A 63-residue minibinder against a PspA-associated domain-containing protein

The target is a PspA-associated domain-containing protein, and the sequence shown may be only one domain of it. Structures and outcomes alike are computed here, not measured: every effect on binding is a prediction from modeled structures, and no experiment has tested it.

Target sequence: MIIRIMGEGQFDVENVDQDLLQKYDNQVEDAVNAGNEEAARTALKALHEYVTANGKAVADDYLGSSDVVIPFVDATLAEIAELLTGEGFIPDPA

The site on the target mixes charged and greasy surface. R4, on a strand, is positively charged. Nearby loops supply M6, G7, S65 and S66. V69, on another strand, joins F72 and the helix residue L83 in offering greasy surface, while D74, E79 and E82 are acidic.

Starting binder: SPEPFDLLLDVIERLERAGVSSEEIIEIAKRTYRRIVAESGDRSRKVIRLKKMFKIYVRRLRQ

Computed backbone of the complex, before any changes:
């Protein structure tokens, strides 16, 4: 799975803990659904930090598609909500 | 093949790294966006997602 973070680049998360990745994603969705902007920004920052710390950065010249796009760390509540699906940013496994 | 939103975001980010002004980046990105819409239609799932991402990036560039 390739995740693009706006302003940061693309990251390969194939080898990260997938349950933990989903937990961070769920925290963003839960905060947005509660209408809590501070919680949503905190959760988004935690998701960013997890992906950048544990994912493998993809070279800038990579032209392949991203499976997921996560907004800037300073995105507004409305902007976060626009990019969420009913399953957060990251689709739940079947 | 790359998705339209990846192509547009790659263009914007490369221009940012090259030090191009935000105003000029927005103008270039608008032309690229209009071309993608003309080729794909404004109601396609890909274009709807592209519009959301483009709006977010323009807000960032104008800060």
């Amino acid at each position: 799975m390739i995740i693009r973070i706006m302003g940061e680049g693309q990251f390969d998360v194939e080898n990260v803990d997938q349950d933990l990745l989903q937990k961070y994603d769920n925290q963003v969705e839960d905060a947005v659904n509660a209408g809590n902007e501070e919680a949503a920004r905190t959760a988004l920052k935690a998701l960013h930090e997890y992906v950048t710390a544990n994912g493998k950065a993809v070279a800038d010249d990579y032209l392949g598609s991203s499976d997921v796009v996560i907004p800037f760390v300073d995105a507004t509540l409305a902007e976060i909500a626009e990019l969420l699906t009913g399953e957060g940013f990251i689709p739940d496994p079947a | 093949s790359p998705e339209p939103f990846d192509l547009l975001l790659d263009v914007i980010e490369r221009l940012e790294r090259a030090g191009v002004s935000s105003e000029e980046i927005i103008e270039i990105a608008k032309r690229t966006y209009r071309r993608i819409v003309a080729e794909s239609g404004d109601r396609s799932r890909k274009v709807i997602r592209l519009k959301k991402m483009f709006k977010i990036y323009v807000r960032r560039l104008r800060q």

The binder has three helices, and two of them do most of the work. On helix 1, the acids D6, D10 and E13 form salt bridges (contacts between opposite charges) with the target's R4. On helix 3, M53, I56 and Y57 cover greasy target residues, while K55, R59 and R60 pair with target acids. Each candidate below makes two substitutions in the current lead, which at first is this starting binder.

Candidate 1 carries D10T + M53A. By the model it is more likely to bind than the starting binder, and it becomes the current lead. D10, on helix 1, had a salt bridge with the target's R4; T10 has a hydrogen bond to it instead. M53, on helix 3, packed against the target's M6 and V69, whereas A53 reaches only M6. The binder's L50 now covers V69. Because D6 and E13 still pair with R4, giving up a third acid there may cost little. The two substitutions cannot be separated.

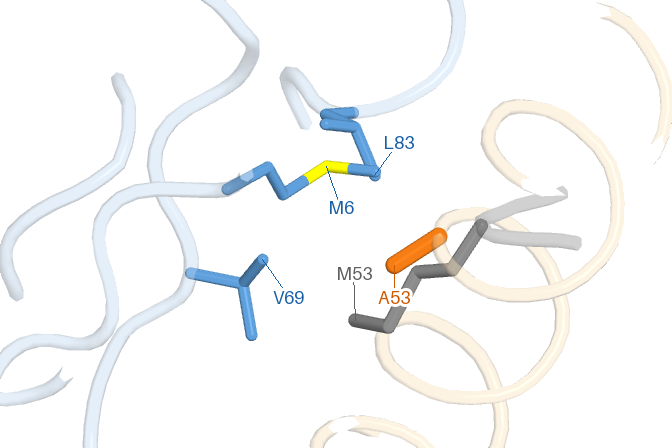
M53A, with the old side chain gray, the new one orange and the target's M6, V69 and L83 blue. Each close-up shows one of several predicted models, with close polar atoms joined by dashes; the text goes by what most predictions agree on, which may be fewer bonds.

Candidate 2 carries E13D + I56Y. It is predicted to bind far more weakly, so the current lead stays. On helix 1, D13 keeps the salt bridge with the target's R4 but loses E13's hydrogen bond to the backbone of G7. On helix 3, I56 touches M6, F72, E79, E82 and L83 of the target; Y56 gives up E82 and L83 and picks up P71. Tyrosine is bulkier and more polar than isoleucine, which probably suits this greasy patch less well, though E13D may share the blame.

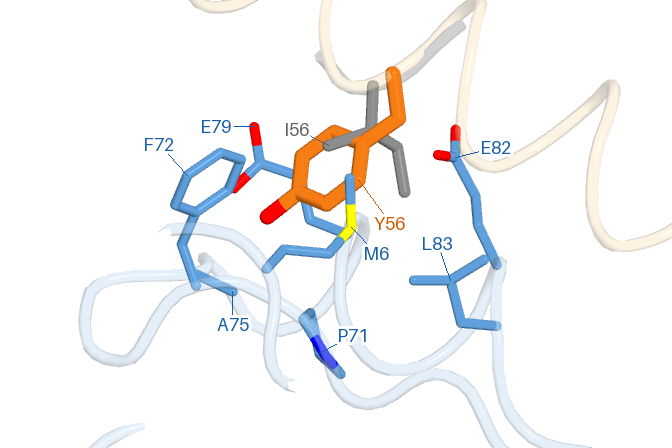
I56Y beside the target's M6, P71, F72, A75, E79, E82 and L83.

Candidate 3 carries P2Q + A53F. The model rates it less likely to bind, and the lead is unchanged. Near the start of helix 1, P2 rests on the target's L63; Q2 does too, and its side chain adds a hydrogen bond to the L63 backbone. On helix 3, F53 touches V69 and L83 as well as M6. These are gains on paper, but the binder's R49, L50 and K52 lose contacts with F89, V69 and E82 respectively. Perhaps the large ring at 53 disturbs its neighbors.

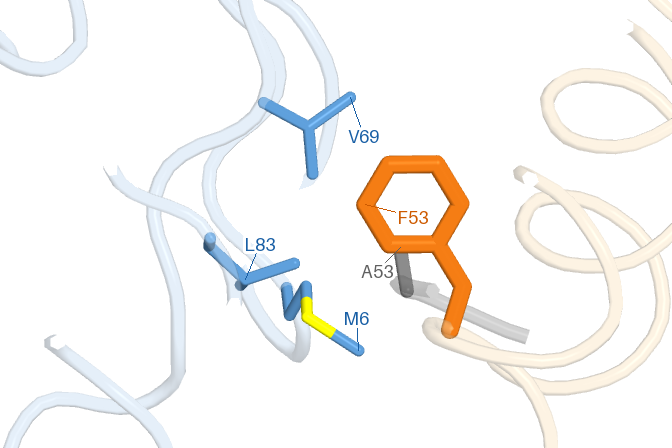
A53F beside the target's M6, V69 and L83.

Candidate 4 carries K46W + I56Y. It is far less likely to bind, by the model, and is not carried forward. K46, on helix 3, only grazes the target's S66 and D67, while I56 sits in the greasy patch around M6, F72 and L83. With both substitutions in place, the model no longer settles on one placement of the binder, so there are no new contacts to compare. I56Y also appeared in candidate 2, which fits the idea that tyrosine is a poor replacement here, but K46W could contribute just as well.

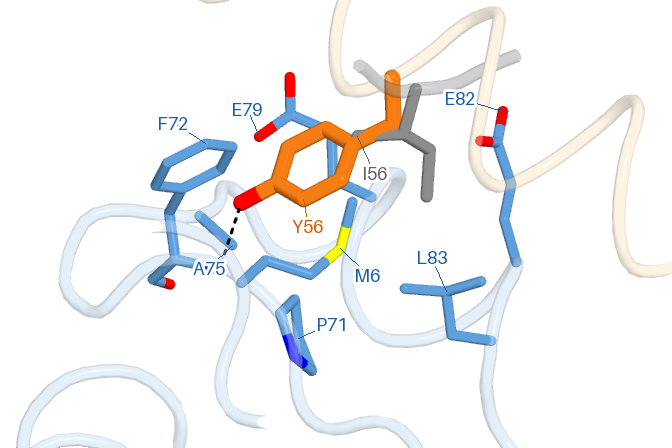
I56Y beside the target's M6, P71, F72, A75, E79, E82 and L83.

Candidate 5 carries R49Y + R59K. It is predicted to bind more weakly, and the lead stands. Both positions are on helix 3. R49 has hydrogen bonds to the target's T85 and to the backbone of F89; Y49 bonds instead to the backbone of V69 and packs against V69 and L83. R59 has a salt bridge with E82, but K59 does little more than brush E79. Losing that charge pair is a plausible cost, although R49Y changes the surroundings too.

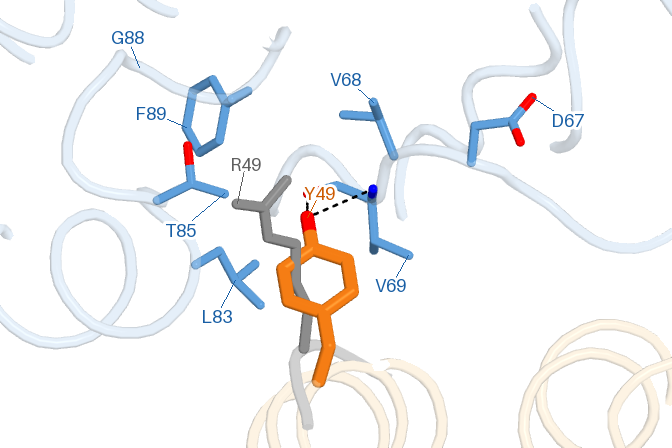
R49Y beside the target's D67, V68, V69, L83, T85, G88 and F89.

Candidate 6 carries K52M + A53L. The model makes it far less likely to bind, and the lead does not change. These are neighbors on helix 3. The side chain of K52 has a hydrogen bond to the backbone of the target's E82, while M52 merely packs against E82. L53 keeps A53's contact with M6 and adds V69 and L83. Methionine has neither the charge nor the hydrogen-bonding group of lysine, a likely loss beside an acid. How much A53L adds to the damage is unknown.

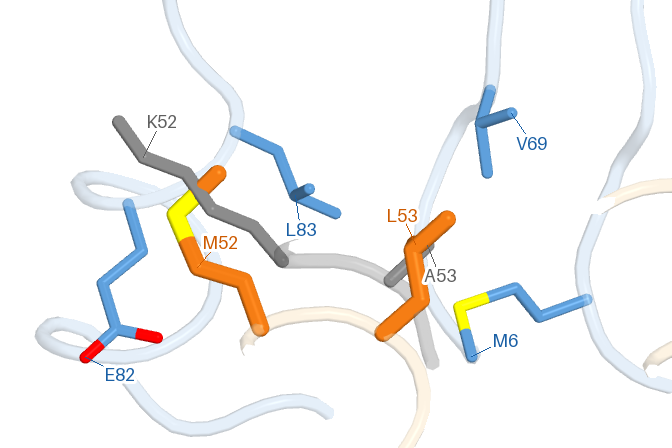
A53L and K52M beside the target's M6, V69, E82 and L83.

Candidate 7 carries E13K + K46D. It is predicted to bind far more weakly, leaving the lead in place. E13, on helix 1, pairs with the target's R4 and has a hydrogen bond to the backbone of G7; K46, on helix 3, has only a faint contact with S66 and D67. After the substitutions the model gives no dependable placement. A likely reason is that K13 would set one positive charge near another, R4, but K46D cannot be cleared from this pair alone.

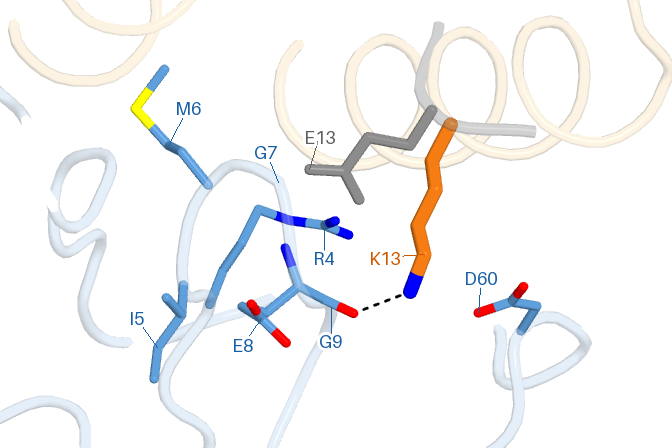
E13K beside the target's R4, I5, M6, G7, E8, G9 and D60.

Candidate 8 carries L7Q + K52R. It is more likely to bind, by the model, and becomes the current lead. L7, on helix 1, scarcely meets the target's L63, whereas the side chain of Q7 has a hydrogen bond to the L63 backbone. On helix 3, R52 keeps the hydrogen bond that K52 had to the backbone of E82. The polar glutamine can use a backbone group that leucine cannot, which may help. The pair still shares the credit.

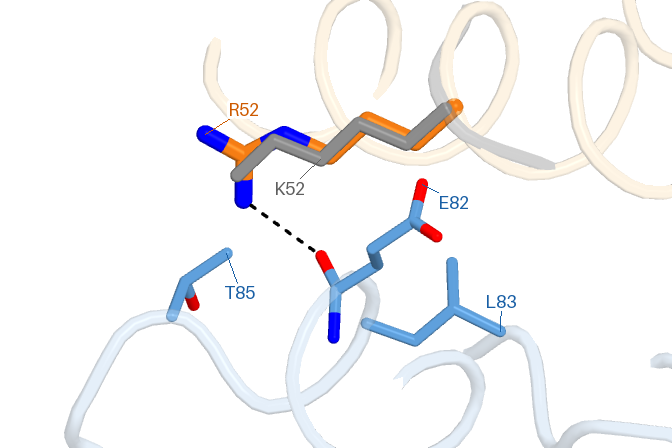
K52R beside the target's E82, L83 and T85.

Candidate 9 carries Q7L + R60H, the first of which restores the original residue. The model predicts weaker binding, and the lead is kept. L7 again lacks the hydrogen bond to the backbone of the target's L63. On helix 3, R60 packs against F72, has a hydrogen bond to the backbone of D74, and forms salt bridges with D74 and E79; H60 retains only F72. Histidine is mostly uncharged at neutral pH, so it probably serves these acids less well. Either substitution could matter.

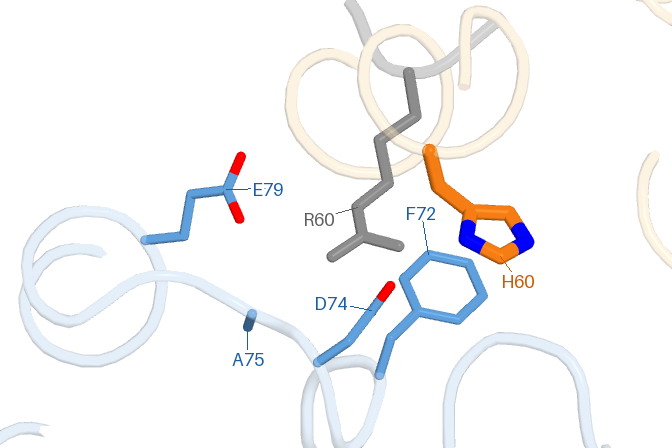
R60H beside the target's F72, D74, A75 and E79.

Candidate 10 carries R49A + R62A. It is predicted to bind more tightly and becomes the current lead. On helix 3, R49 has hydrogen bonds to T85 and to the backbones of G88 and F89 on the target; A49 has only light contact with V69 and L83. R62, near the end of the same helix, has no steady target contact before or after. The binder's R45 also loses its salt bridge with E87. The listed contacts therefore shrink while the prediction improves, and they do not explain why.

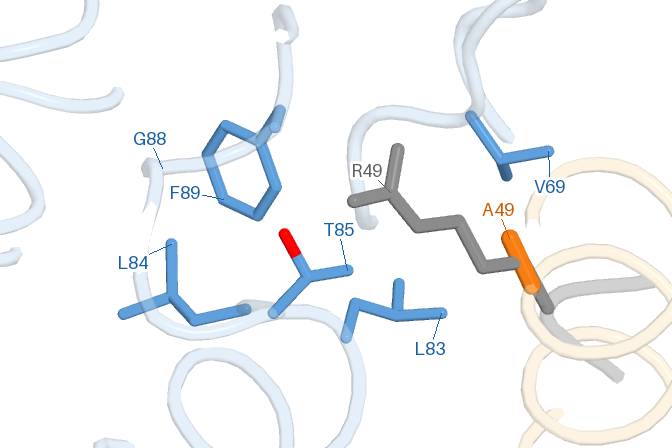
R49A beside the target's V69, L83, L84, T85, G88 and F89.

Candidate 11 carries I56K + R60M. By the model it is far less likely to bind, so the lead holds. The whole binder shifts on the target, which blurs any comparison of single contacts. K56 takes over the links to D74 and E79 that R60 had, but of I56's partners M6, F72, E79, E82 and L83 it loses M6, E82 and L83. M60 keeps only F72. A charged lysine is probably a poor stand-in for isoleucine beside M6 and L83, though R60M and the shift also count.

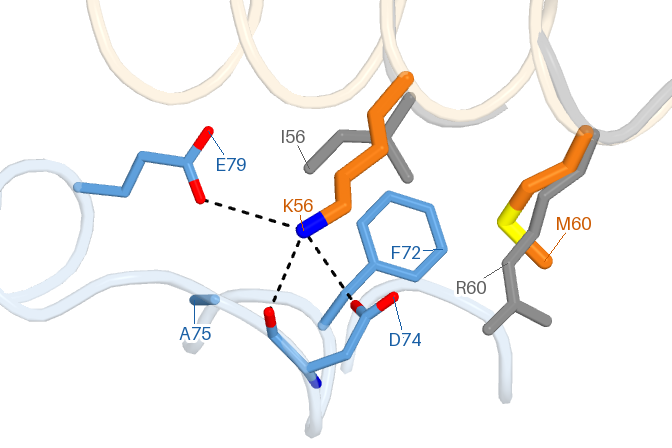
I56K and R60M, with the old binder laid onto the new pose, beside the target's F72, D74, A75 and E79.

Candidate 12 carries K46E + Y57W. The model predicts tighter binding, and this becomes the current lead. On helix 3, K46 has a salt bridge with the target's D67; E46 still packs there but brings a like charge close to it, which should not help by itself. Y57 and W57 both pack against M6 and F72. Tryptophan's larger aromatic surface may strengthen that contact enough to outweigh the charge, but no candidate tests it alone.

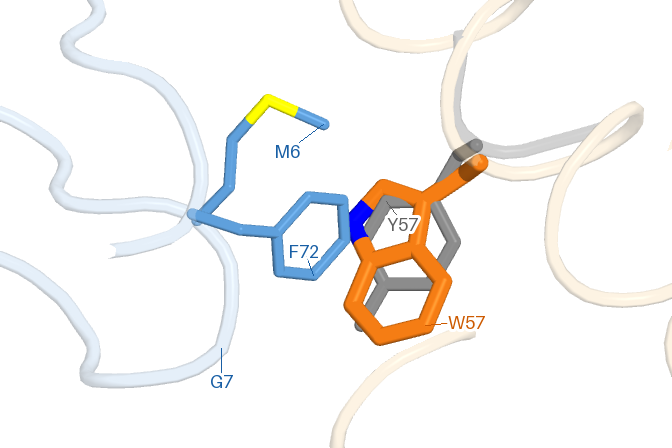
Y57W beside the target's M6, G7 and F72.

Candidate 13 carries E3N + V37M. It is less likely to bind, by the model, and the lead remains. On helix 1, E3 packs against the target's S65, while N3 has a hydrogen bond to S65 through its own backbone. V37, on helix 2, has no steady target contact, and neither does M37. The binder's P2 leaves S65, but S1 gains a backbone hydrogen bond there. These mixed changes do not account for the weaker prediction.

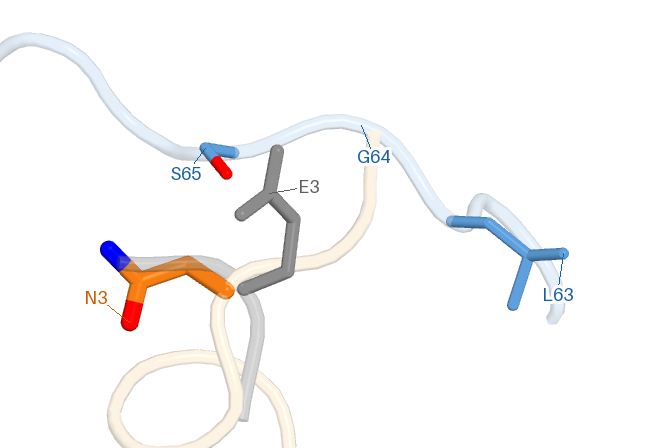
E3N beside the target's L63, G64 and S65.

Candidate 14 carries E3N + G41H. Its predicted binding is about the same as the lead's, so the lead is retained. This time N3 both packs against the target's S65 and has the backbone hydrogen bond to it, while P2 again lets go of S65. Position 41 is in a loop, with no steady target contact as either glycine or histidine. Small gains and losses around S65 may simply cancel.

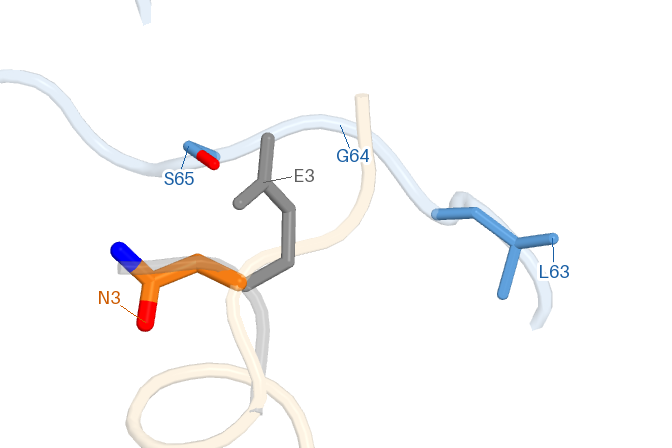
E3N beside the target's L63, G64 and S65.

Candidate 15 carries E3N + S40V. It is predicted to bind more weakly, and the lead stays. N3 exchanges E3's packing on the target's S65 for a backbone hydrogen bond. S40, in a loop, has no steady target contact, nor does V40. Elsewhere D6 gains a hydrogen bond to Q10 and E13 one to the backbone of E8. As E3N came with no clear change in candidate 14, S40V is under some suspicion, but the contacts show no cause.

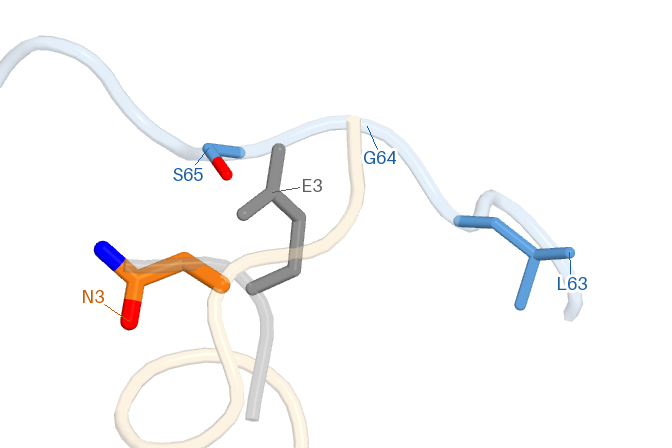
E3N beside the target's L63, G64 and S65.

Candidate 16 carries A49H + A53V. The model puts it far below the lead, predicting much weaker binding, and it is dropped. On helix 3, H49 packs against the target's L83, which A49 only skims. V53 adds V69 and L83 to A53's contact with M6. Meanwhile the binder's E3 and R45 lose S65 and P91. The extra bulk may cost more than its new contacts return, and the pair does not show which position matters more.

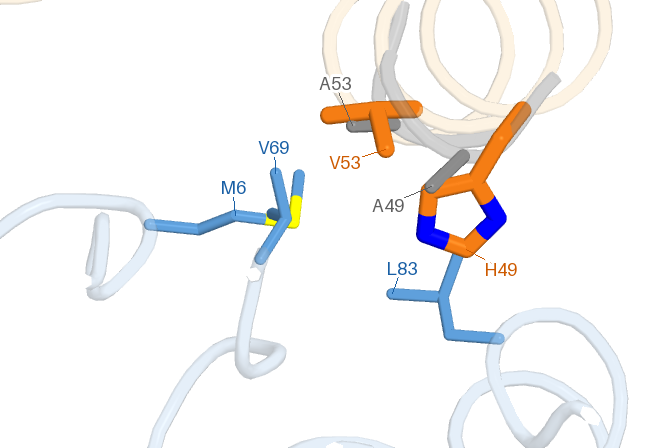
A53V and A49H beside the target's M6, V69 and L83.

Candidate 17 carries A49S + L50Y. It is far less likely to bind, by the model, and the lead does not move. S49, like A49, has only light contact with the target. L50 packs against V69; Y50 does too, and adds hydrogen bonds to S66 and to the backbones of S66 and V68. Yet E13 loses its bond to the G7 backbone and R14 its packing on D60. Tyrosine's bulk and polarity may suit this place less than leucine, but A49S is not ruled out.

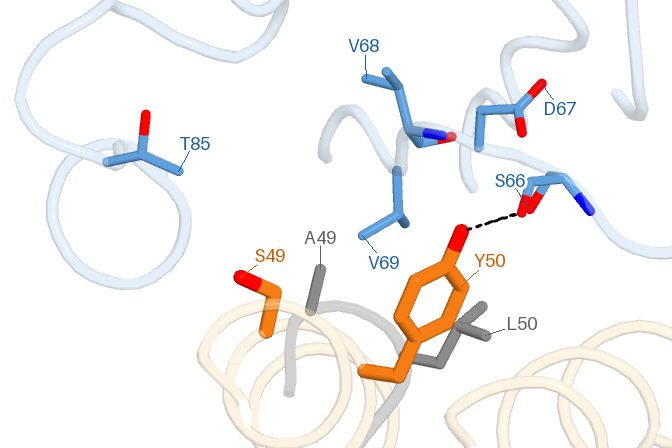
L50Y and A49S beside the target's S66, D67, V68, V69 and T85.

The overall best is the lead set by candidate 12. It differs from the starting binder by L7Q, D10T, K46E, R49A, K52R, M53A, Y57W and R62A, and the model rates it far more likely to bind.

Final binder: SPEPFDQLLTVIERLERAGVSSEEIIEIAKRTYRRIVAESGDRSREVIALKRAFKIWVRRLAQ

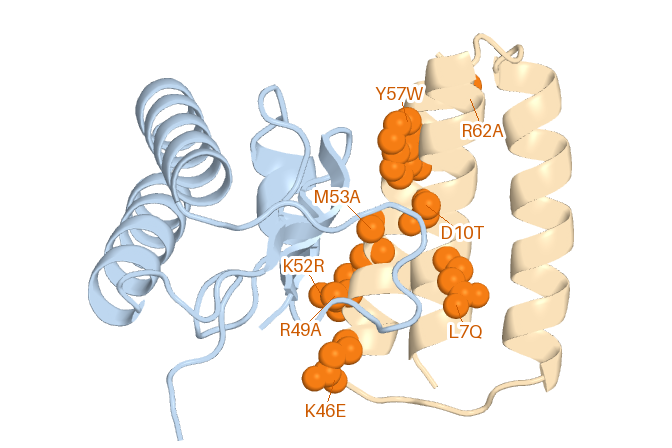
The whole final complex, target pale blue and binder pale orange, with the side chains that differ from the start as orange spheres.

What does this target want from a binder? On helix 1, the predictions favor acids at 6 and 13 to meet the target's R4; E13K came with the loss of any settled placement. Glutamine at 7 looks better than leucine, though always alongside another substitution.

On helix 3, the predictions favor isoleucine at 56, among M6, F72 and L83: tyrosine and lysine both accompany large losses. They favor a broad aromatic at 57, and leucine over tyrosine at 50. Alanine at 53 appears in every lead after the start, while phenylalanine, leucine and valine all came with weaker predictions despite touching more of the target. Alanine also looks best at 49, for reasons the contacts leave open.

Near the target's acids, the predictions favor arginine at 60, facing D74 and E79, and at 59, facing E82. At 52 they favor a basic side chain that can bond to the E82 backbone. Position 46 is unsettled, since glutamate sits in the best design despite its like charge near D67, and E3N has no clear effect of its own.

The things to avoid are positive charge beside R4, polar or charged groups in place of I56, and bulk added at 53 merely to gain contacts. Because every candidate changed two residues, these are leanings to test one substitution at a time.